Designing a minibinder for Csm2

The target is the bacterial CRISPR system Cms protein Csm2: MLDKKHELYKCDSLNMNEINSWILEGPNLALINSVNNFGEYLSKDLKNVKVVKKRKERTQDESITTSQIRQIFAKMKSIEAKGGFLERKEGEVKENKNAKIEFLMLKPLMAYAKKRHDTVGMMRLVERLDWAIDAVISADDLSERQKRFKNFCKLFEAILAYHRAHGGK

The starting design is a 68-residue minibinder: MDKEKIKEFSKILDEVEELSLEETSEKMLEIYKNSSLEILEELYEKYKKKGKPFVAALLKILIKIKKQ

Predicted structure:
């Protein structure tokens, strides 16, 4: 049985516990290695997925390209550039409630990107980013949420950087 | 319920799947700022019944934030 699709649907790198650890505590060497492995998965490992279609073995590209997620990444960077969940207004630092709405809206937008780019890579990337967004929003106060948002940005950047390092487009 | 707002925002929501990500964000923020919880819930039920899950998901997020 040539079920390479089944093997590639199993992605053990950057699991939910590791995502939570990164978001709550930030990167460490073990977590950076997990992101490196995930970047390789999204690019190199998914480049030539062998599937059986019409009783023939075929090769499909199930990897991601950065263009497929670029608008979501750009929106994240826009939120970051405005100060994340914080804004300075007349010398006072307070919550930026517009940023909270924009950040949460990344979830349905990622679901839309997944629908447009129906690949294993997009499914797994959106899965991890979904877990990460939940970890940010579950923070008990604004200061903790802001710390977690900064870690979210680092995570997304690291995933894309390692994707490119392993030959991703 | 403000039926005029429902009509106005329905025009926007009917076309939101054709918008860029930035345009979608701007329009949903506009809808949020100008809608009561009751208006958002009516829009949500409307688009859920129309079989528009992407639009319904956007509205569900706005409802969640408005309830906070």
């Amino acid at each position: 049985m040539l079920d390479k699709k089944h093997e590639l649907y199993k992605c053990d790198s950057l699991n939910m516990n590791e995502i939570n650890s990164w978001i709550l505590e930030g990167p460490n060497l073990a977590l950076i290695n997990s992101v490196n492995n995930f970047g390789e998965y999204l690019s190199k490992d998914l480049k030539n997925v062998k599937v059986v279609k019409k009783r023939k073995e075929r090769t499909q590209d199930e990897s991601i390209t950065t263009s497929q997620i670029r608008q979501i990444f750009a929106k994240m960077k826009s939120i970051e550039a405005k100060g994340g969940f914080l804004e300075r207004k007349e010398g006072e630092v307070k919550e930026n409630k517009n940023a909270k709405i924009e950040f949460l809206m990344l979830k349905p937008l990622m679901a839309y990107a997944k629908k447009r780019h129906d690949t294993v890579g997009m499914m797994r990337l959106v899965e991890r980013l979904d877990w990460a967004i939940d970890a940010v929003i579950s923070a008990d106060d604004l200061s903790e949420r802001q710390k977690r948002f900064k870690n979210f940005c680092k995570l997304f950047e690291a995933i894309l950087a390692y994707h490119r390092a392993h030959g991703g487009k | 319920m403000d039926k005029e707002k429902i009509k106005e925002f329905s025009k926007i929501l009917d076309e939101v799947e054709e918008l860029s990500l930035e345009e979608t964000s701007e329009k949903m923020l506009e809808i949020y700022k100008n809608s009561s919880l009751e208006i958002l819930e009516e829009l949500y039920e409307k688009y859920k019944k129309k079989g528009k899950p992407f639009v319904a998901a956007l509205l569900k997020i706005l409802i969640k934030i408005k309830k906070q």

All structures and shifts in binding here are computed, and none is confirmed by measurement.

The binder rests its second and fourth helices on a largely helical target surface. From helix 2, Leu21 meets target Lys75 and Leu109, Ser25 hydrogen-bonds to Lys75, and Met28, Leu29 and Tyr32 touch target Met105, Asn98 and Ile101 respectively. From helix 4, Phe54, Leu58, Ile61 and Ile65 cover target Ile101, Leu104, Pro108 and Tyr112. In the final loop, Gln68 hydrogen-bonds to target Lys100.

Every change is made in the binder, and each variant is compared with the reference, the best design so far.

1. Do Ala57 to Leu and Leu62 to Phe make a better or a worse binder? Result: Neither; predicted binding stays comparable. On helix 4, Leu57 only grazes target Ala111, while Phe62 trades a faint touch on Ile101 for contact with Met105 and Pro108. The added bulk brings no evident benefit, and the reference stands.

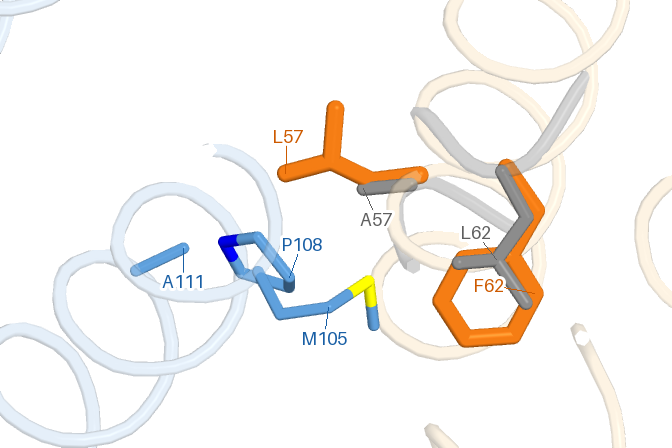
Leu62 to Phe and Ala57 to Leu near target Met105, Pro108 and Ala111, with old side chains gray, new ones orange and target residues blue. In every panel, a dashed line is a polar contact in that particular model; the text goes by what most predictions agree on, which may be fewer bonds.

2. With Glu26 to Asn, would the binder hold the target more firmly? Result: No, about as firmly as before, by prediction. Neither side chain at this helix 2 position has a lasting target contact, which may be why the charge is dispensable. Glu26 stays.

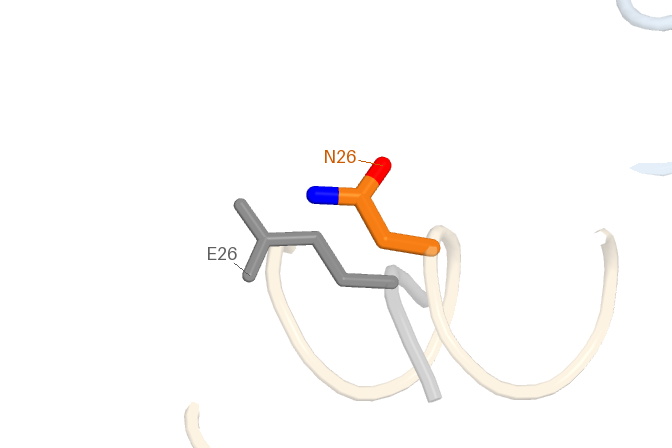
Glu26 to Asn, with no target residue near enough to draw.

3. How does Glu26 to Lys affect binding strength? Result: Predicted strength is essentially unaffected. Lysine also makes no steady contact, though binder Leu21 picks up target Ile72. Even reversing the charge here seems to matter little, and the change is not kept.

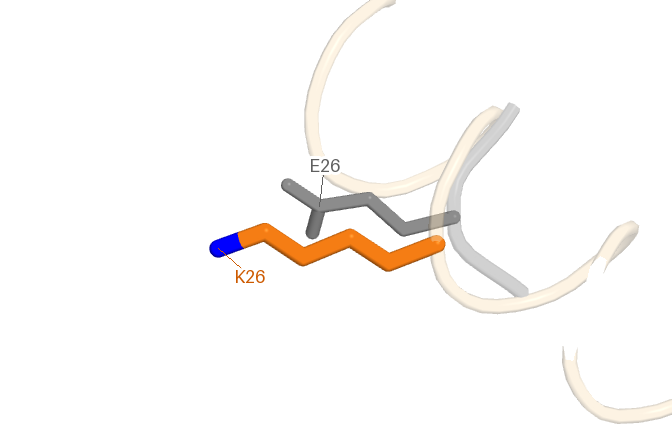
Glu26 to Lys, the old binder overlaid on the new pose, with no target residue in range.

4. Would Glu17 to Leu with Leu58 to Gly disrupt binding? Result: Yes, predicted binding suffers, and both are dropped. Glu17 on helix 1 only brushes target Tyr112, whereas Leu58 lies against Pro108. The variant cannot be placed reliably. Glycine removes a hydrophobic side chain and tends to loosen helices, making it the likelier, though unproven, cause.

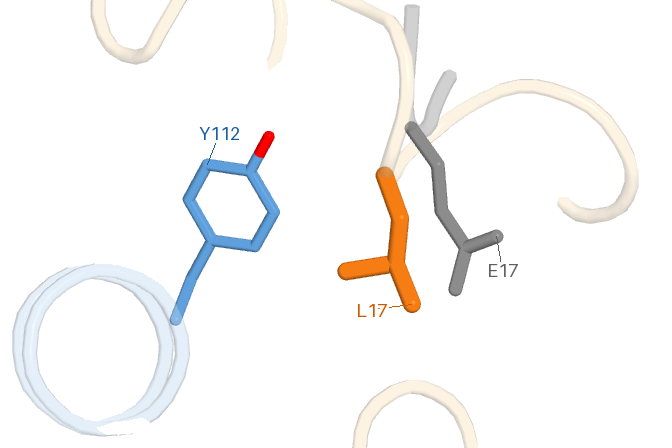
Glu17 to Leu beside target Tyr112.

5. Is the variant with Leu21 to Met and Lys33 to Gln a stronger or a weaker candidate? Result: Neither; it seems equivalent in the model. Leu21 touches target Lys75 and Leu109; the more flexible methionine reaches Gln71, Leu109, Tyr112 and Ala113. Position 33, also on helix 2, shifts a glancing contact from target Asn98 to Ile101. The reference is unchanged.

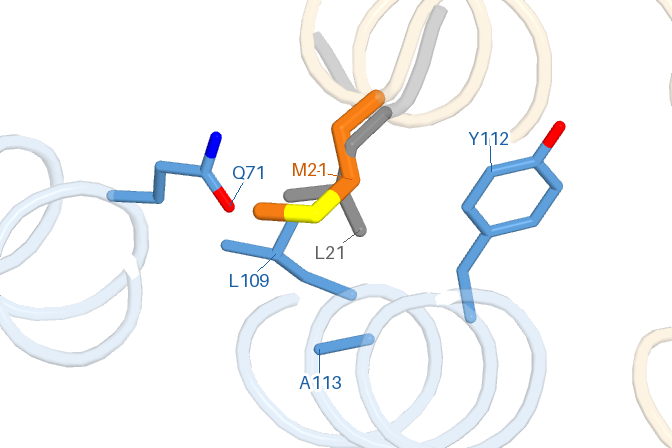
Leu21 to Met among target Gln71, Leu109, Tyr112 and Ala113.

6. What happens when the binder carries Ile65 to Leu and Gln68 to His? Result: Binding is predicted to deteriorate, so neither is kept. In the reference, Ile65 fits against target Ile101 and Leu104, and Gln68 hydrogen-bonds to Lys100. New shapes could upset either interaction, but without a trustworthy pose the cause stays open.

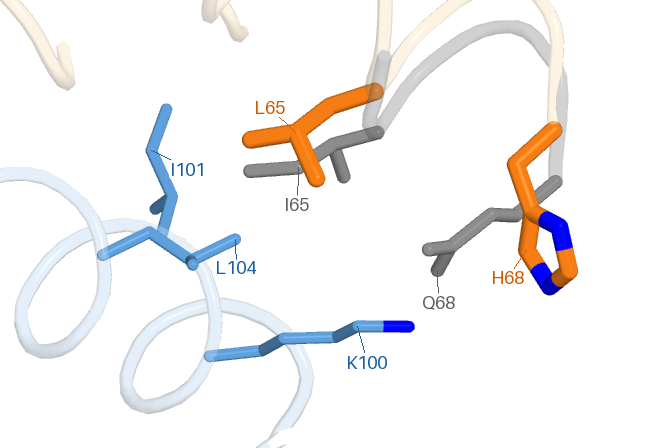
Ile65 to Leu and Gln68 to His near target Lys100, Ile101 and Leu104.

7. Do Leu21 to Met and Phe54 to Val make a better or a worse binder? Result: A worse one, by prediction, and it is set aside. Its placement is uncertain. Since Met21 is tolerated in variant 5, suspicion falls on valine, which may be too short to replace Phe54 against target Pro108 and Tyr112.

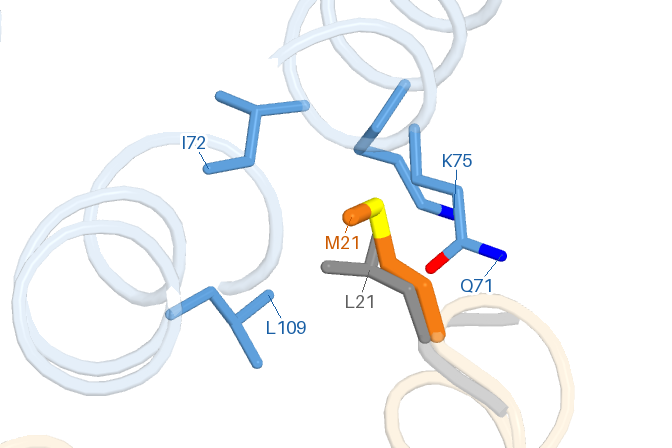
Leu21 to Met, overlaid on the earlier pose, near target Gln71, Ile72, Lys75 and Leu109.

8. With Lys33 to Gln and Ile65 to Val, would the binder hold on more firmly? Result: Yes, far more firmly in the model, and this becomes the reference. The smaller Val65 keeps target Ile101 and exchanges Leu104 for Lys100, while Gln33, like the lysine, just skims Asn98. The binder settles differently: its Leu21 gains target Ile72, its Ser25 hydrogen-bonds to Glu102, and its Leu29 also reaches Glu102. This reseating may explain the gain, but neither change is tested alone.

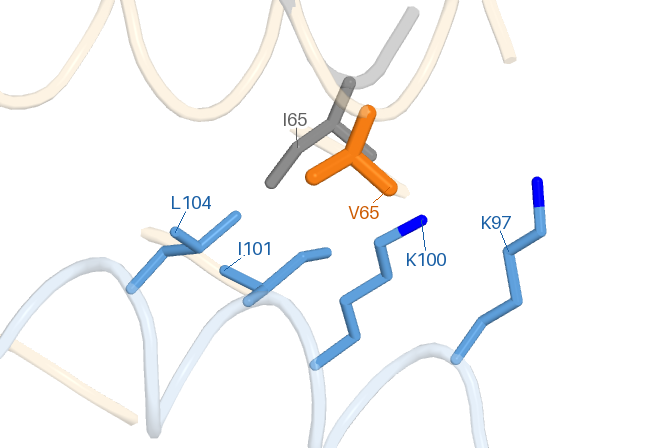
Ile65 to Val among target Lys97, Lys100, Ile101 and Leu104.

9. How does Phe54 to Trp affect binding strength? Result: Predicted strength decreases, so Phe54 stays. Phenylalanine covers target Pro108, Leu109 and Tyr112. Tryptophan adds a hydrogen bond to the Pro108 backbone but gives up Leu109, and binder Leu21 loses target Lys75. The larger ring probably fits this patch less well.

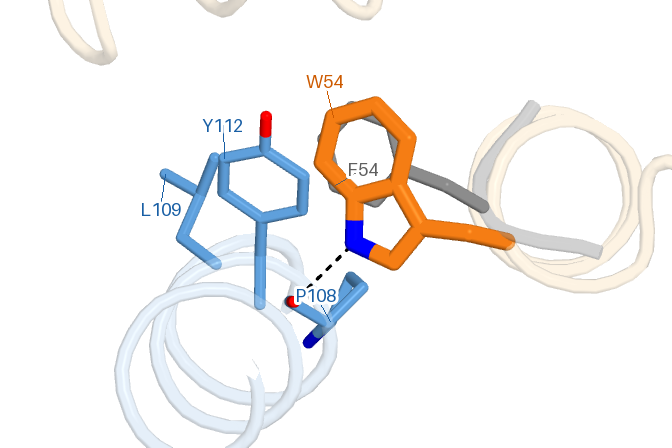
Phe54 to Trp against target Pro108, Leu109 and Tyr112.

10. Would Glu17 to Arg with Leu29 to Val disrupt binding? Result: Yes, weaker binding is expected, and both are discarded. Arg17 turns a faint contact with target Tyr112 into packing and a hydrogen bond. Val29, however, keeps Asn98 while losing Ile101 and Glu102, and binder Ser25 loses its bond to target Glu102. The shorter reach at 29 plausibly outweighs the additions.

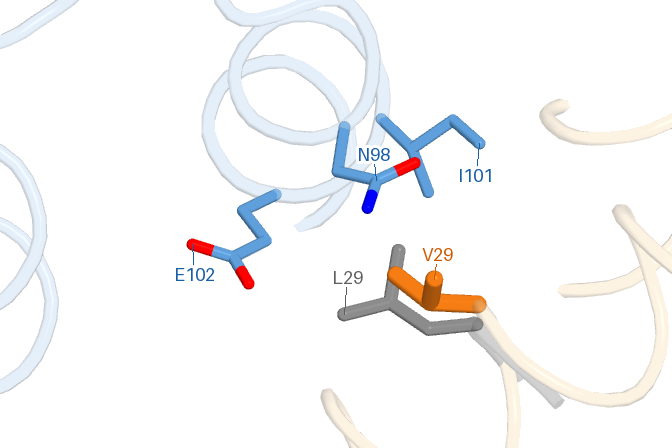
Leu29 to Val near target Asn98, Ile101 and Glu102.

11. Is the variant with Leu58 to Gly and Ile61 to Val stronger or weaker? Result: Much weaker, the model suggests, and the reference holds. Together Leu58 and Ile61 cover target Leu104, Met105 and Pro108. No dependable pose emerges, but trimming both likely hollows out the hydrophobic center of the interface.

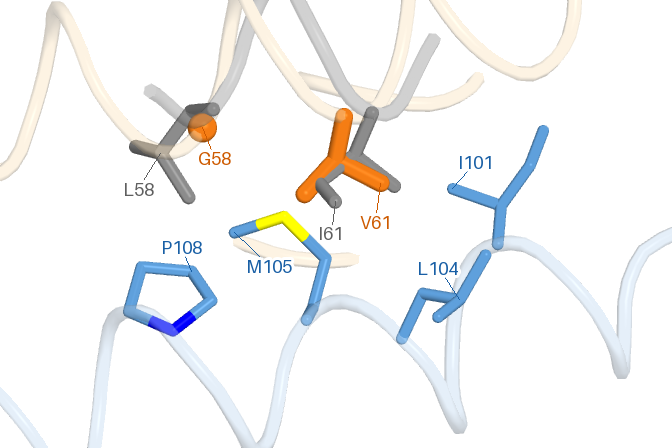
Ile61 to Val and Leu58 to Gly near target Ile101, Leu104, Met105 and Pro108.

12. What happens when the binder carries Leu21 to Met alone? Result: Predicted binding improves greatly, giving a new reference. Methionine keeps the hydrophobic target residues Ile72 and Leu109 and releases Gln71 and Lys75. Binder Thr24 now meets target Leu109, and Ser25 leans on Lys75, though it loses its bond to Glu102. An unbranched side chain may let helix 2 seat better. Variant 5 shows no such gain with Ile65 present, so context seems to matter.

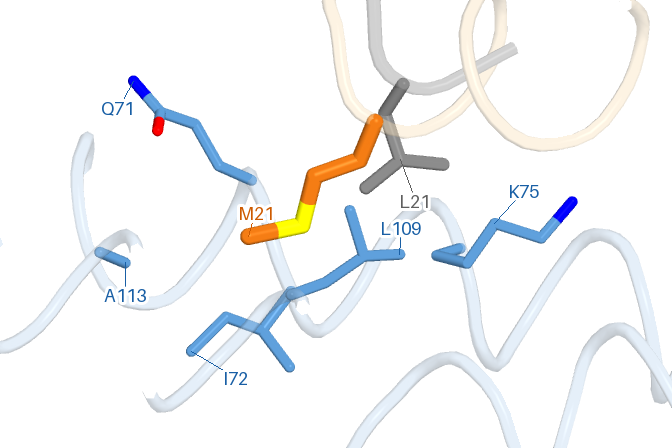
Leu21 to Met among target Gln71, Ile72, Lys75, Leu109 and Ala113.

13. Do Phe54 to Leu and Gln68 to Glu make a better or a worse binder? Result: A better one, by prediction, and both are carried forward. Leu54 keeps the ring's contacts with target Pro108, Leu109 and Tyr112, and binder Ala57 gains Pro108. Glu68 converts the hydrogen bond with target Lys100 into a salt bridge, despite the like charge of target Glu95 nearby. Either change could supply the benefit.

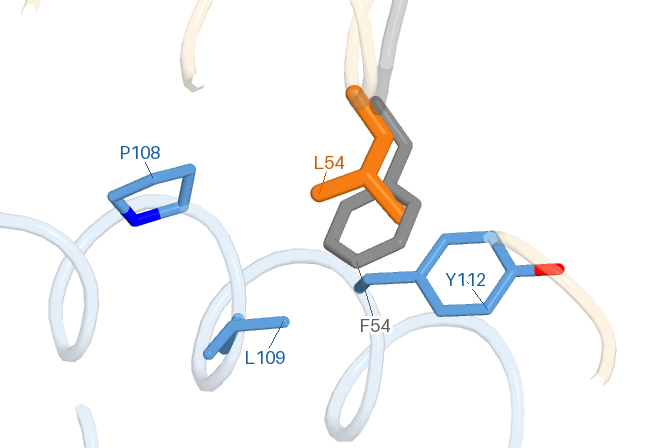
Phe54 to Leu against target Pro108, Leu109 and Tyr112.

14. With Ile61 to Val and Val65 to Ile, would the binder hold on more firmly? Result: No, the computed hold is about the same, and the reference remains. Val61 loses target Pro108, while Ile65 adds Lys100 and Leu104 to Lys97 and Ile101. Shrinking one side chain and enlarging another a helical turn away may balance out.

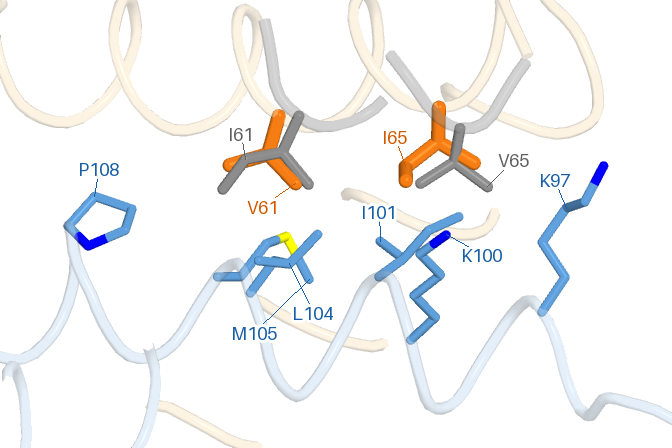
Ile61 to Val and Val65 to Ile along target Lys97, Lys100, Ile101, Leu104, Met105 and Pro108.

15. How does Glu68 to Lys affect binding strength? Result: Predicted strength decreases, so Glu68 stays. The salt bridge with target Lys100 disappears, leaving only a slight touch on Lys97. A positive charge probably sits poorly beside these lysines.

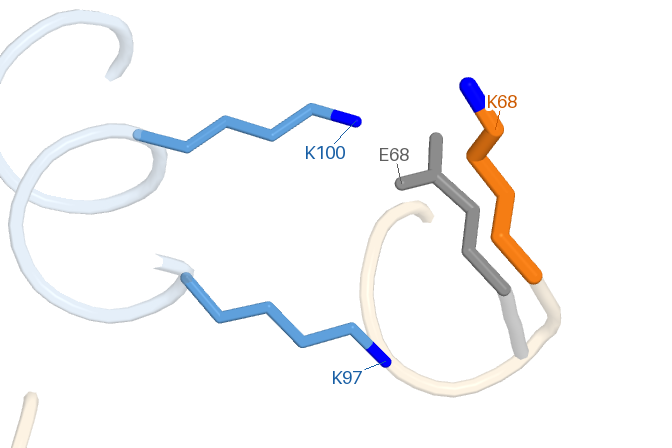
Glu68 to Lys near target Lys97 and Lys100.

16. Would Leu54 to Ile with Leu58 to Tyr disrupt binding? Result: Yes, modelled binding weakens, and neither is retained. Ile54 loses target Leu109 and Tyr112 and hardly reaches Pro108. Tyr58 keeps Met105 and Pro108 and adds Leu109. As with valine earlier, branching next to the backbone may suit position 54 poorly, though tyrosine could share the blame.

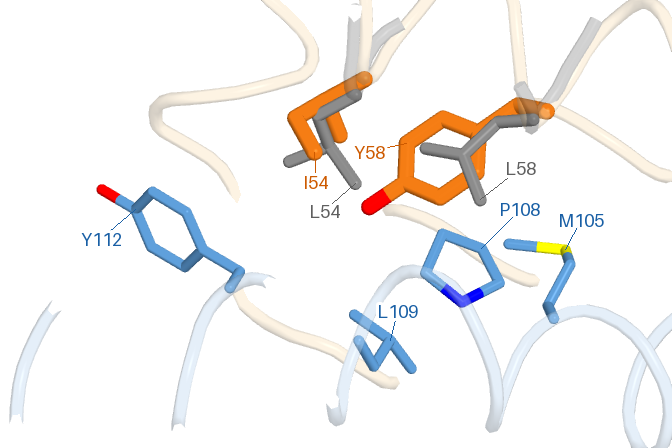
Leu58 to Tyr and Leu54 to Ile near target Met105, Pro108, Leu109 and Tyr112.

17. Is the Leu58 to His variant stronger or weaker? Result: Far weaker, by prediction, so Leu58 stays. Histidine still touches target Met105 and Pro108, but a polar ring is probably costly to bury there. Elsewhere, binder Glu17 loses target Tyr112, Met21 trades Ile72 for Gln71, and Glu22 loses its salt bridge with Lys75.

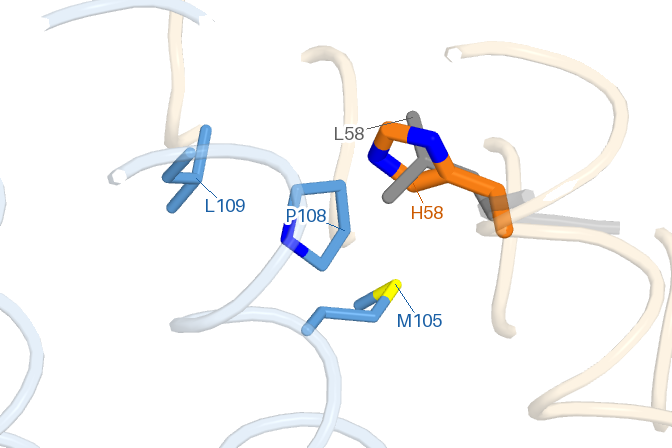
Leu58 to His against target Met105, Pro108 and Leu109.

18. What happens when the binder carries Leu29 to Gln and Ile61 to Val? Result: Binding is expected to deteriorate, and both are left out. Leu29 rests on target Asn98, Ile101 and Glu102; glutamine adds hydrogen bonds to the Asn98 backbone and Glu102. Val61 exchanges target Pro108 for Ile101. The new bonds may not repay the cost of stripping water from glutamine, but the changes cannot be separated.

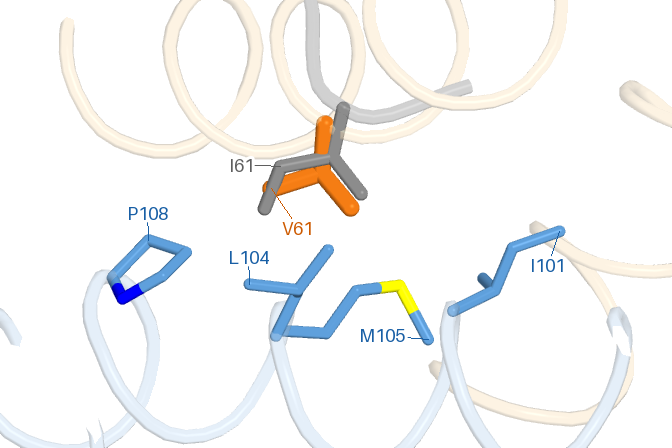
Ile61 to Val near target Ile101, Leu104, Met105 and Pro108.

The best design overall is variant 13, which carries Met21, Gln33, Leu54, Val65 and Glu68. Its predicted binding is far better than the start's, and its interface is modelled with confidence.

Its sequence is: MDKEKIKEFSKILDEVEELSMEETSEKMLEIYQNSSLEILEELYEKYKKKGKPLVAALLKILIKVKKE

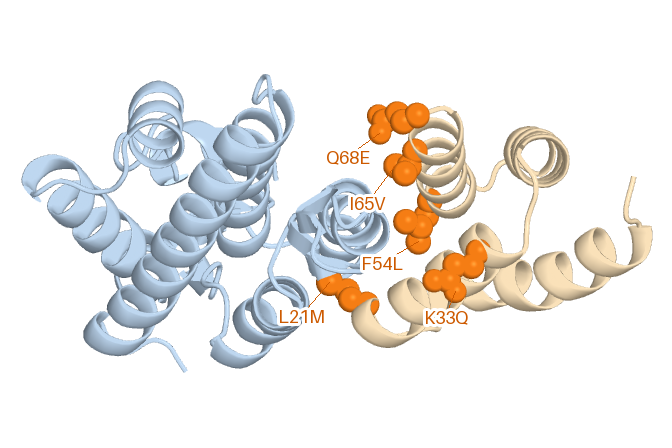
The whole final complex, target pale blue and binder pale orange, with side chains that differ from the start as orange spheres.

What does this target want from a binder? The predictions favor medium-sized hydrophobic side chains on helix 4: Leu54 over target Pro108, Leu109 and Tyr112, Leu58 on Met105 and Pro108, Ile61 on Leu104, Met105 and Pro108, and Val65 beside Ile101. On helix 2, they favor Met21 against target Ile72 and Leu109, at least in the later pose, and Leu29 across Asn98, Ile101 and Glu102. Binder Met28 and Tyr32 also support the interface but are never varied. At the edges, acidic Glu22 and Glu68 pair with target Lys75 and Lys100, while binder position 26 appears indifferent to charge.

The predictions argue against Trp54, His58 and Lys68, each tested alone. From paired changes, they also caution against glycine at 58, valine or isoleucine at 54, and a shorter or polar residue at 29. Extra hydrogen bonds do not appear to make up for a poorer hydrophobic fit.